The target is a SnoaL-like domain-containing protein.

Target sequence: MSNEEVIRDFIAAWSRLNVDELVSFFAEDGIYHNMPTGPVQGHAALRKFIGGFINGWSETTWDVLTLMSAGDKVVAERLDRTVAHGKQIDLPCCGVFELKDGKIAVWRDYFDLATYMKPLGG

Starting nanobody (VHH), numbered sequentially along the chain: EVQLVESGGGVVQPGGSLRLSCAASGFTLDDYNMYWYRQAAGIERELIATIFNFGNTAYVDSVKGRFTISRDNSENTMYLQMNSLRAEDTGLYYCARLDKNADGGGYWGQGTLVTVSS

A model of the two together, with the target as the first chain:
Amino acid sequence: MSNEEVIRDFIAAWSRLNVDELVSFFAEDGIYHNMPTGPVQGHAALRKFIGGFINGWSETTWDVLTLMSAGDKVVAERLDRTVAHGKQIDLPCCGVFELKDGKIAVWRDYFDLATYMKPLGG
Amino acid sequence: EVQLVESGGGVVQPGGSLRLSCAASGFTLDDYNMYWYRQAAGIERELIATIFNFGNTAYVDSVKGRFTISRDNSENTMYLQMNSLRAEDTGLYYCARLDKNADGGGYWGQGTLVTVSS
Repeated sequence: MSNEEVIRDFIAAWSRLNVDELVSFFAEDGIYHNMPTGPVQGHAALRKFIGGFINGWSETTWDVLTLMSAGDKVVAERLDRTVAHGKQIDLPCCGVFELKDGKIAVWRDYFDLATYMKPLGG
Repeated sequence: EVQLVESGGGVVQPGGSLRLSCAASGFTLDDYNMYWYRQAAGIERELIATIFNFGNTAYVDSVKGRFTISRDNSENTMYLQMNSLRAEDTGLYYCARLDKNADGGGYWGQGTLVTVSS
């Protein structure tokens, strides 16, 4: 399975809102780094972190706008359309993924945190 | 049963400080993103600060640099340290765990009143 196929499967997996499935895409020491909030590393921390924010989501669909790869890196530009706490949040994101042995070693995700927070503040 | 109880509100002069507490029961606080909201009379609640489950924090511009959100996981309690208080900070302060429920769901405390007046 190509690195591009792994990342397309990962992005699609978010709509299933299953924390254990999402964590399984990461290497055991994998890093999930939301640039506005900081990095988390390792499956235990990832499970806690991912679980904490998807607990408020009733649905999410991540539309891939652009996907490109070179070597061990994949870049995916997305529009993440999420219903969080009863509010629609449409969040443009760009993620840089570094893969090792078909697993995510590092994911840096770039987005505007204020765009996510505004619908929650009313 | 999930409960949130705010305390620490009161009357303070401009420039003063208050520390609000949000005691949580029925869940482990650091498993969730937690929020502070405030509501002035005649205005919708506004989000002012967030502590993410891993400990990162975010603030709206109007309180950035003056307010600090924190938590003590051993006491299952979240805090809001409010410094350099201004008259416009007057309002009812709520902590919240926002839920996925569509109808404005989530768990809220009853609020603690902060009055900033000379």

All structures here are computed, so every effect on binding is a prediction rather than a measurement.

## Candidate 1: N33R

Binder N33, in CDR1, only grazes the target's helical residues G52 and F53. Predicted affinity after N33R stands far below that of the starting design, which remains the running best. No reliable pose emerges; a long, charged side chain probably suits this nonpolar patch poorly.

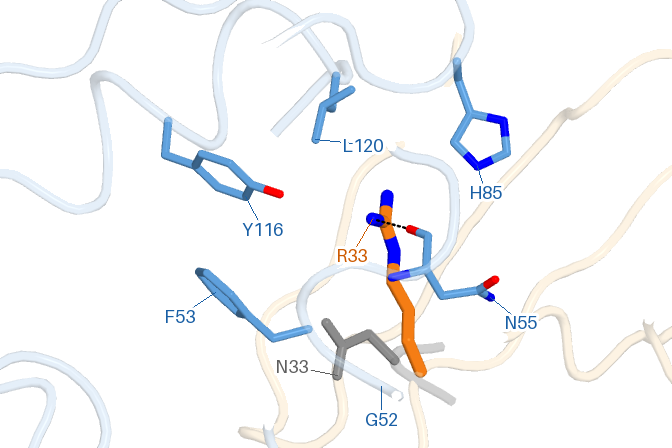
N33R near target G52, F53 and H85, with the old side chain gray, the new one orange and target residues blue. These views use one predicted model apiece and draw its polar contacts as dashes; a bond that most other predictions lack is treated as absent in the text.

## Candidate 2: F52L

In CDR2, F52 rests against target T37 and L113. The predicted consequence of F52L is roughly preserved binding. Leucine keeps T37 but loses L113, suggesting that the full reach of the ring is dispensable. The running best keeps F52.

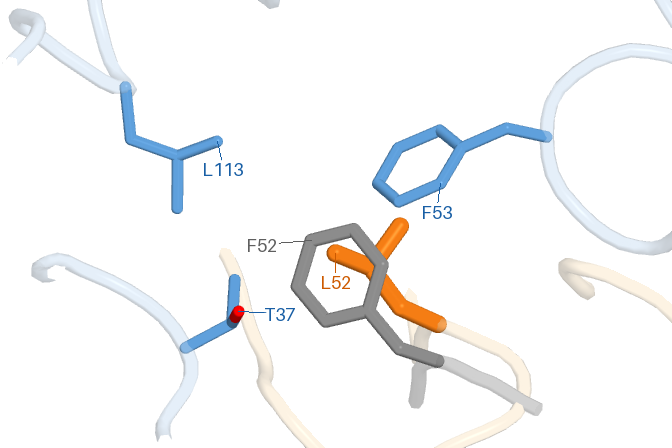
F52L with target T37, F53 and L113.

## Candidate 3: A58M

CDR2 residue A58 lightly touches target L113. Carrying A58M, the binder is expected to attach less firmly. It cannot be placed with confidence, perhaps because methionine is too long for the space beside this helix.

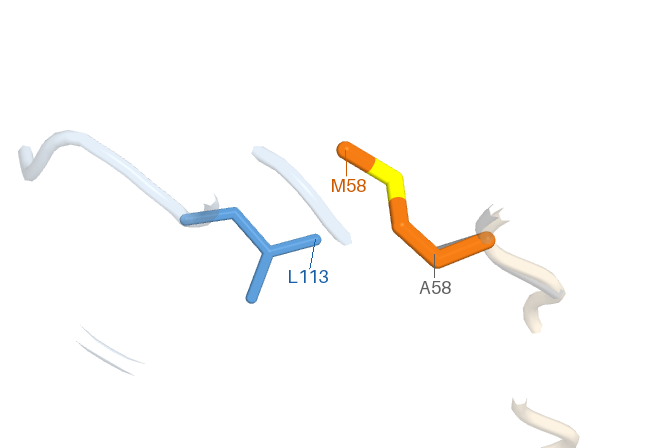
A58M laid onto the earlier design's pose, beside target L113.

## Candidate 4: D31Y

Binder D31 skims target K48, G52 and N55. D31Y leaves modelled binding about as it is and is not kept. Tyrosine lies against K48 and the pose shifts. Binder Y35 gains packing with target H85 while binder D30 loses its salt bridge to K48, so gains and losses may cancel.

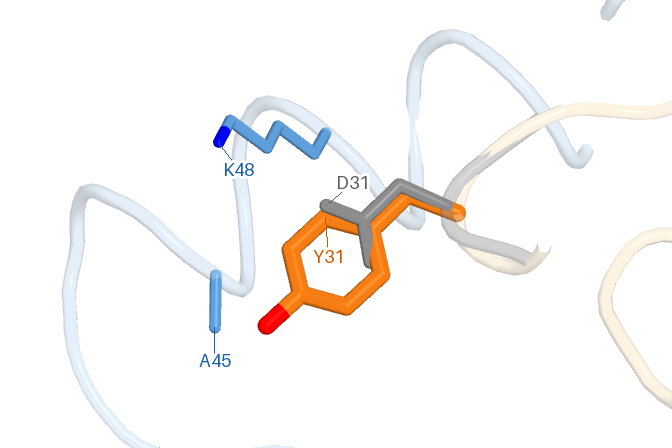
D31Y near target A45 and K48, with the old binder laid onto the new pose.

## Candidate 5: K100I

In CDR3, K100 lies along target G56, W57 and S58. For the K100I variant, predicted affinity declines. There is no dependable pose to inspect, but a shorter, branched side chain may be unable to follow this surface as flexible lysine does.

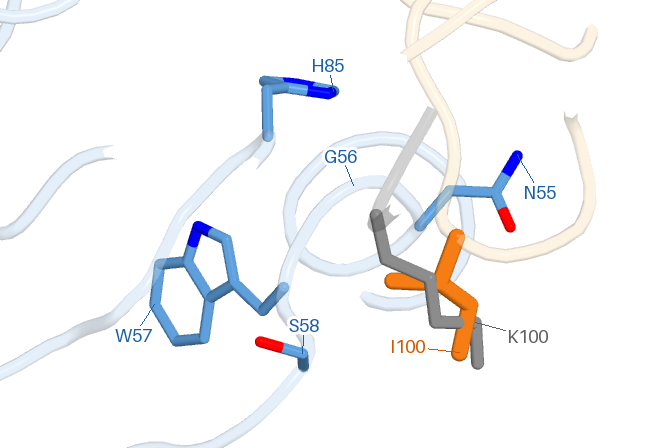
K100I with target G56, W57 and S58.

## Candidate 6: N56S

CDR2 residue N56 sits against target loop residue T37 and hydrogen-bonds to its backbone. Computed affinity after N56S stands above that of the running best, and the mutation is carried forward. Serine keeps both interactions, while binder L47 and V60 gain contact with target G122. The benefit may come from a small change in how the binder settles.

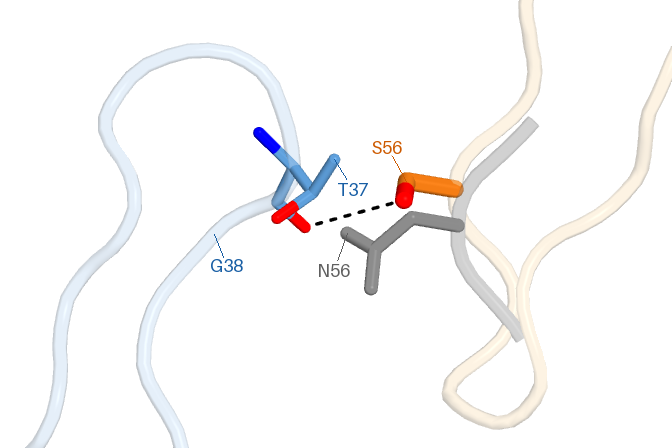
N56S beside target T37 and G38.

## Candidate 7: N33F

Binder N33 still makes only glancing contact with target G52 and F53. The modelled consequence of N33F is strengthened binding, and it joins N56S in the running best. Phenylalanine packs against both target residues. Glycine has no side chain, so G52 probably leaves a flat stretch of helix that a nonpolar ring covers well.

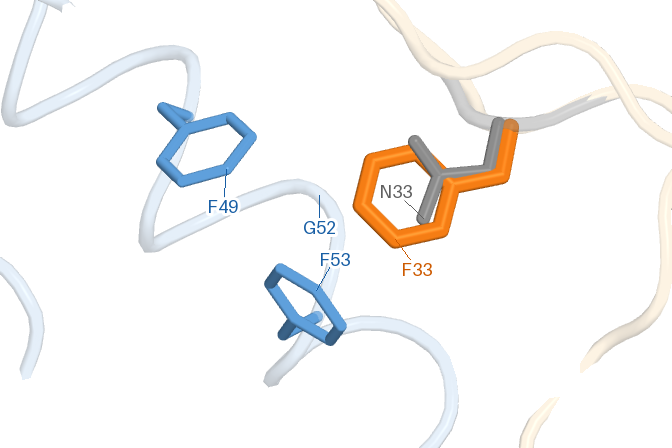
N33F with target F49, G52 and F53.

## Candidate 8: D103E

D103, in CDR3, has no lasting contact with the target. With D103E, the binder is predicted to attach less firmly. Glutamate finds no steady partner either, so local contacts do not explain the decline. Elsewhere, binder D30 loses its salt bridge and backbone hydrogen bond to target K48, although binder E44 pairs with target K87.

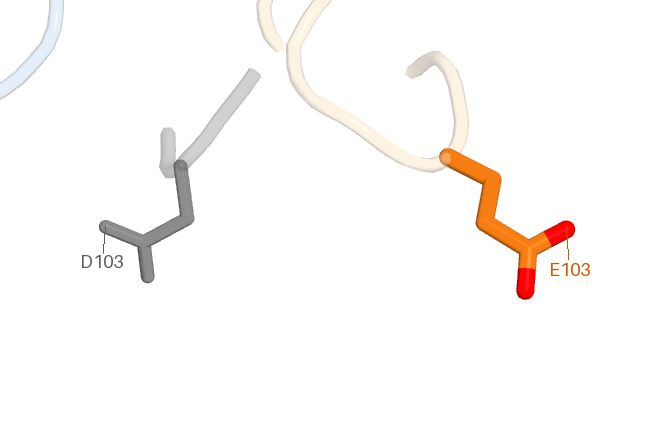
D103E, with the old binder laid onto the new pose and no target residue near enough to draw.

## Candidate 9: F54N

In CDR2, F54 packs against target V40, A45, K48 and F49. F54N strengthens predicted binding and enters the running best. Asparagine retains V40 and F49 and adds a hydrogen bond to the target's T37 backbone, while binder F33 now reaches F49. A polar group able to engage the loop backbone seems more useful here than aromatic bulk.

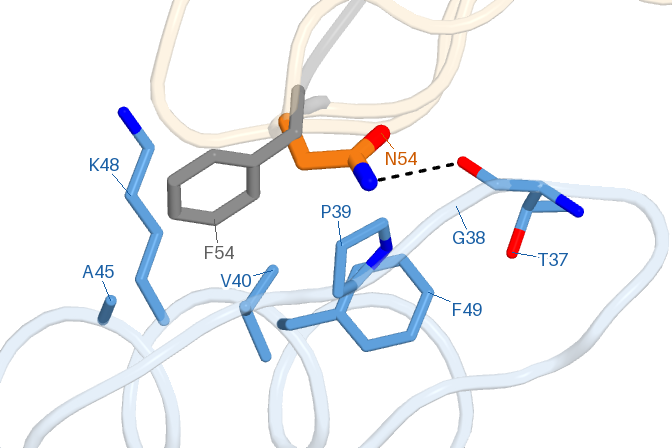
F54N among target T37, V40, A45, K48 and F49.

## Candidate 10: S56R and D99E

Binder S56 hydrogen-bonds to the backbone of target T37, and binder D99 uses its own backbone to bond with target H85. For the S56R and D99E variant, computed affinity holds about steady, and neither is kept. Arginine gives up the hydrogen bond but lies against target T37 and G38, possibly an even trade. E99 retains the H85 bond, which does not involve its side chain.

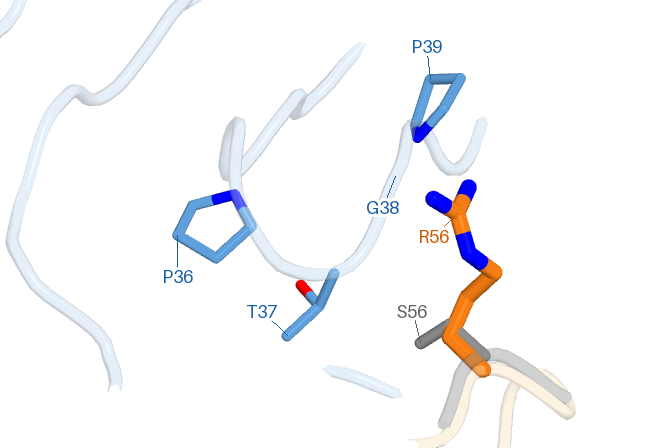
S56R along target P36, T37, G38 and P39.

## Candidate 11: F52H and N54Y

Binder F52 contacts target T37, F53 and L113, while binder N54 bonds to the T37 backbone and touches target V40 and F49. After F52H and N54Y, predicted affinity stands far below that of the running best. The model yields no trustworthy pose. Histidine may be too polar for its surroundings, or tyrosine too bulky to keep the backbone bond, but their effects cannot be separated.

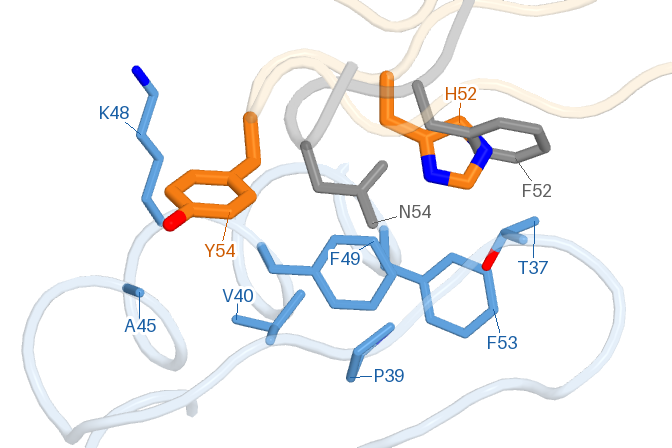
N54Y and F52H near target T37, V40, F49 and F53.

## Candidate 12: Y32G

CDR1 residue Y32 only brushes target N55 in the running best. The expected consequence of Y32G is weakened binding. Glycine makes no stable contact, binder D30 loses its salt bridge to target K48, and binder Y37 loses its hydrogen bond to target L120. Tyrosine may help hold CDR1 in shape, a role flexible glycine would fill poorly.

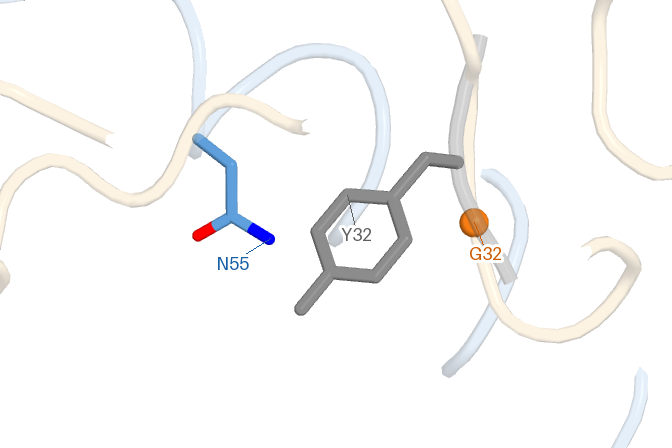
Y32G beside target N55.

## Candidate 13: F33T

Binder F33 covers target F49, G52 and F53. Carrying F33T, the binder is predicted to attach much less firmly. Threonine scarcely reaches G52 and F53, and new contacts elsewhere do not compensate. This supports the idea that the patch needs a broad, nonpolar face.

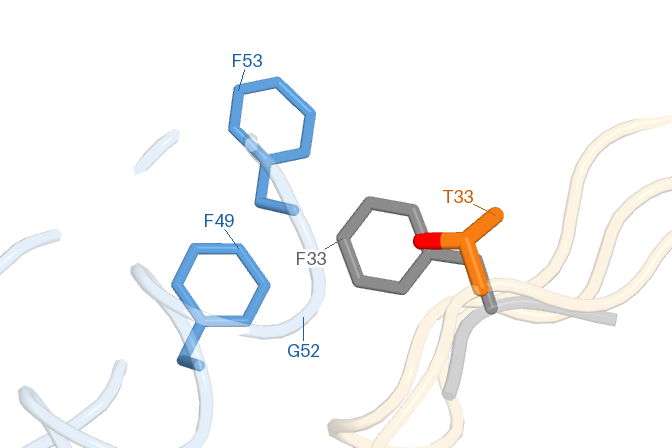
F33T with target F49, G52 and F53.

## Candidate 14: N54K

Binder N54 bonds to the target's T37 backbone and rests on V40 and F49. N54K leaves computed binding essentially unchanged, so N54 stays. Lysine hydrogen-bonds to the backbone of target T37 and G38 and keeps the packing. Both side chains can donate hydrogen bonds, which may matter more here than length or charge.

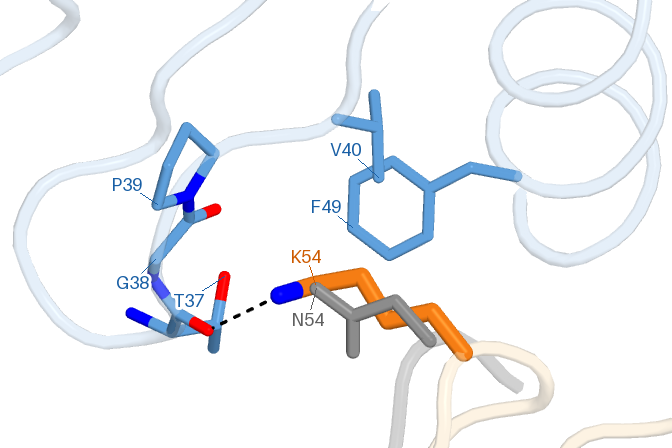
N54K with target T37, G38, V40 and F49.

## Candidate 15: D30W and L98H

Binder D30 holds target K48 through a salt bridge and a backbone hydrogen bond, and CDR3 residue L98 leans on target H85. For the D30W and L98H variant, modelled affinity declines. H98 still meets H85, whereas W30 has no persistent contact. Losing the D30 interactions is a plausible cause, though neither mutation is tested alone.

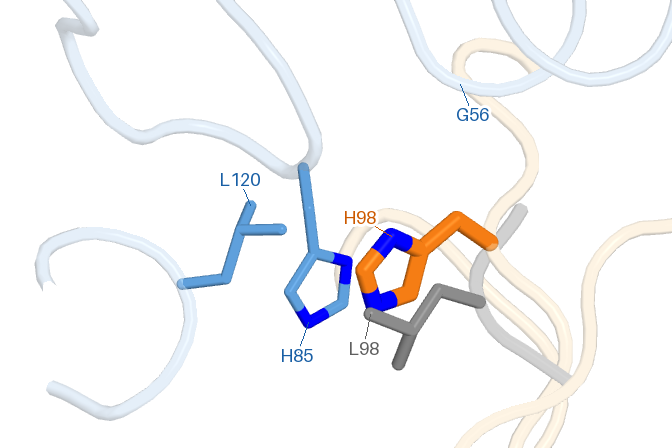
L98H near target G56, H85 and L120.

## Candidate 16: D30E and F33Y

Binder D30 pairs with target K48, and binder F33 lies over target F49, G52 and F53. Predicted affinity after D30E and F33Y stands below that of the running best. E30 keeps the salt bridge but loses the backbone hydrogen bond. Y33 keeps the packing and adds hydrogen bonds to the F49 and F53 backbone. Burying its hydroxyl may cost more than those bonds return, or the longer acid may be responsible.

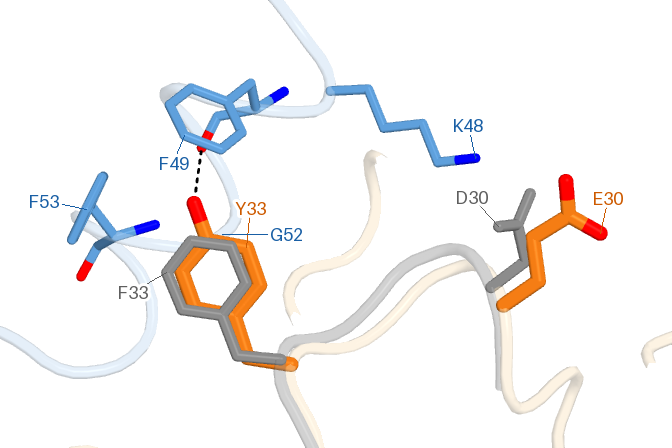
F33Y and D30E with target K48, F49, G52 and F53.

## Candidate 17: D31W and A58V

Binder D31 has marginal contact with target K48, while binder A58 now sits against target L113 and M117. The predicted consequence of D31W with A58V is strengthened binding, and both are carried forward. Tryptophan packs against K48, and valine keeps L113 but not M117. The ring may cover lysine's hydrocarbon stem, and compact valine may fit where methionine seemed not to, but the gain can only be assigned to the pair.

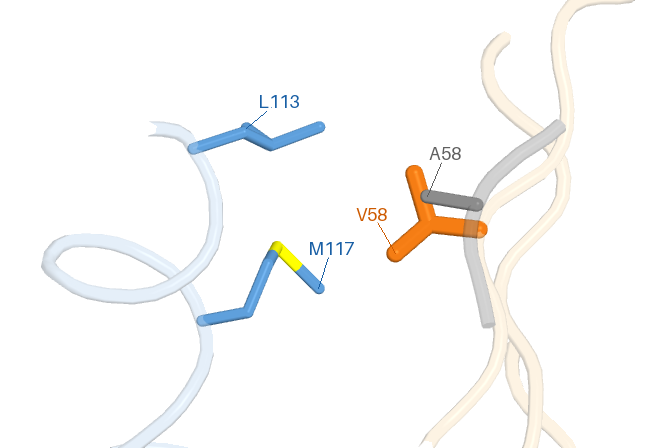
A58V beside target L113 and M117.

## Candidate 18: Y35L

Binder Y35 is just within reach of target H85 and M117. With Y35L, the binder is expected to hold on less firmly. Leucine retains only a faint touch on M117. CDR3 gains hydrogen bonds to target I54 and N55 but loses one to G86, hinting that tyrosine helps position that loop.

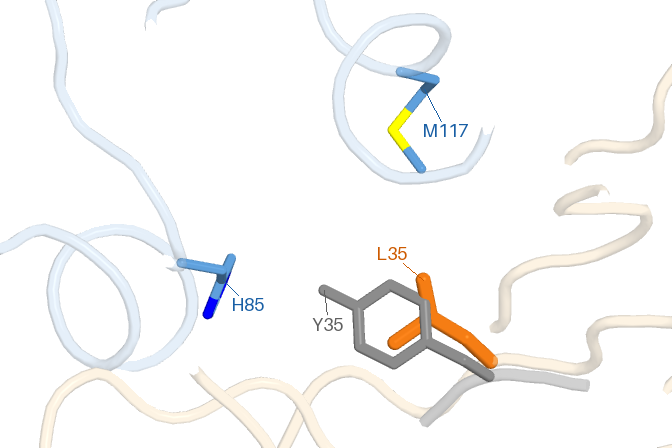
Y35L with target H85 and M117.

## Candidate 19: N101Q

In CDR3, N101 grazes target H85 and G86. N101Q leaves predicted binding much as it is and is not adopted. Glutamine touches the same residues just as lightly, suggesting that neither amide contributes much.

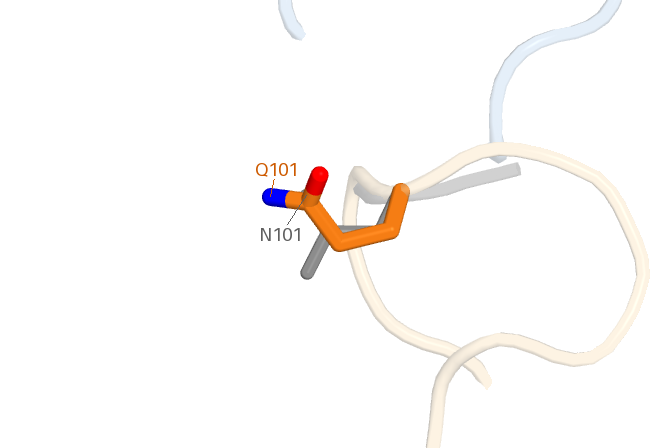
N101Q, with no target residue close enough to be drawn.

## The final design

The overall best is candidate 17, which carries D31W, N33F, F54N, N56S and A58V. It is predicted to bind far better than the starting design, and its interface is modelled with confidence.

Final sequence: EVQLVESGGGVVQPGGSLRLSCAASGFTLDWYFMYWYRQAAGIERELIATIFNNGSTVYVDSVKGRFTISRDNSENTMYLQMNSLRAEDTGLYYCARLDKNADGGGYWGQGTLVTVSS

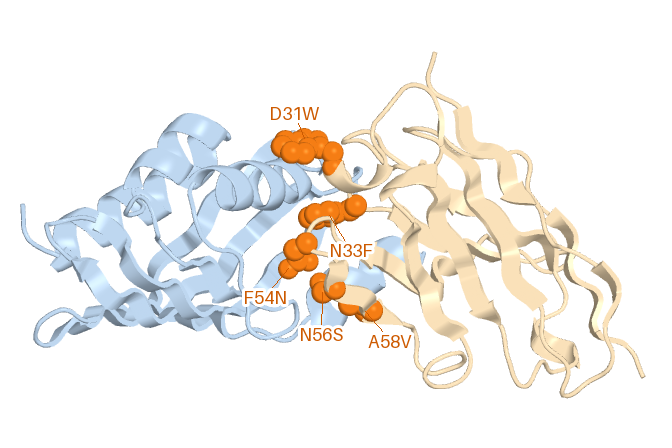
The final complex, with the target pale blue, the binder pale orange and side chains that differ from the start as orange spheres.

## What this target wants

In CDR1, the predictions favor phenylalanine at binder position 33, covering target G52 and F53. Asparagine, threonine and arginine all fare worse. They also favor keeping binder D30 paired with target K48. Tryptophan at 31, against the same lysine, is favored together with valine at 58, against target L113.

In CDR2, position 54 does best with a hydrogen-bond donor, asparagine or lysine, that reaches the target's T37 backbone while still touching V40 and F49. Serine is preferred to asparagine at 56, and either phenylalanine or leucine serves at 52. In CDR3, K100 is worth retaining along target G56 to S58, with binder L98 and the D99 backbone engaging target H85.

The predictions argue against methionine at 58, isoleucine at 100 and glutamate at 103, and against the pairs F52H with N54Y, D30W with L98H, and D30E with F33Y. They also favor keeping binder Y32 and Y35, which hardly touch the target but may support the loops that do.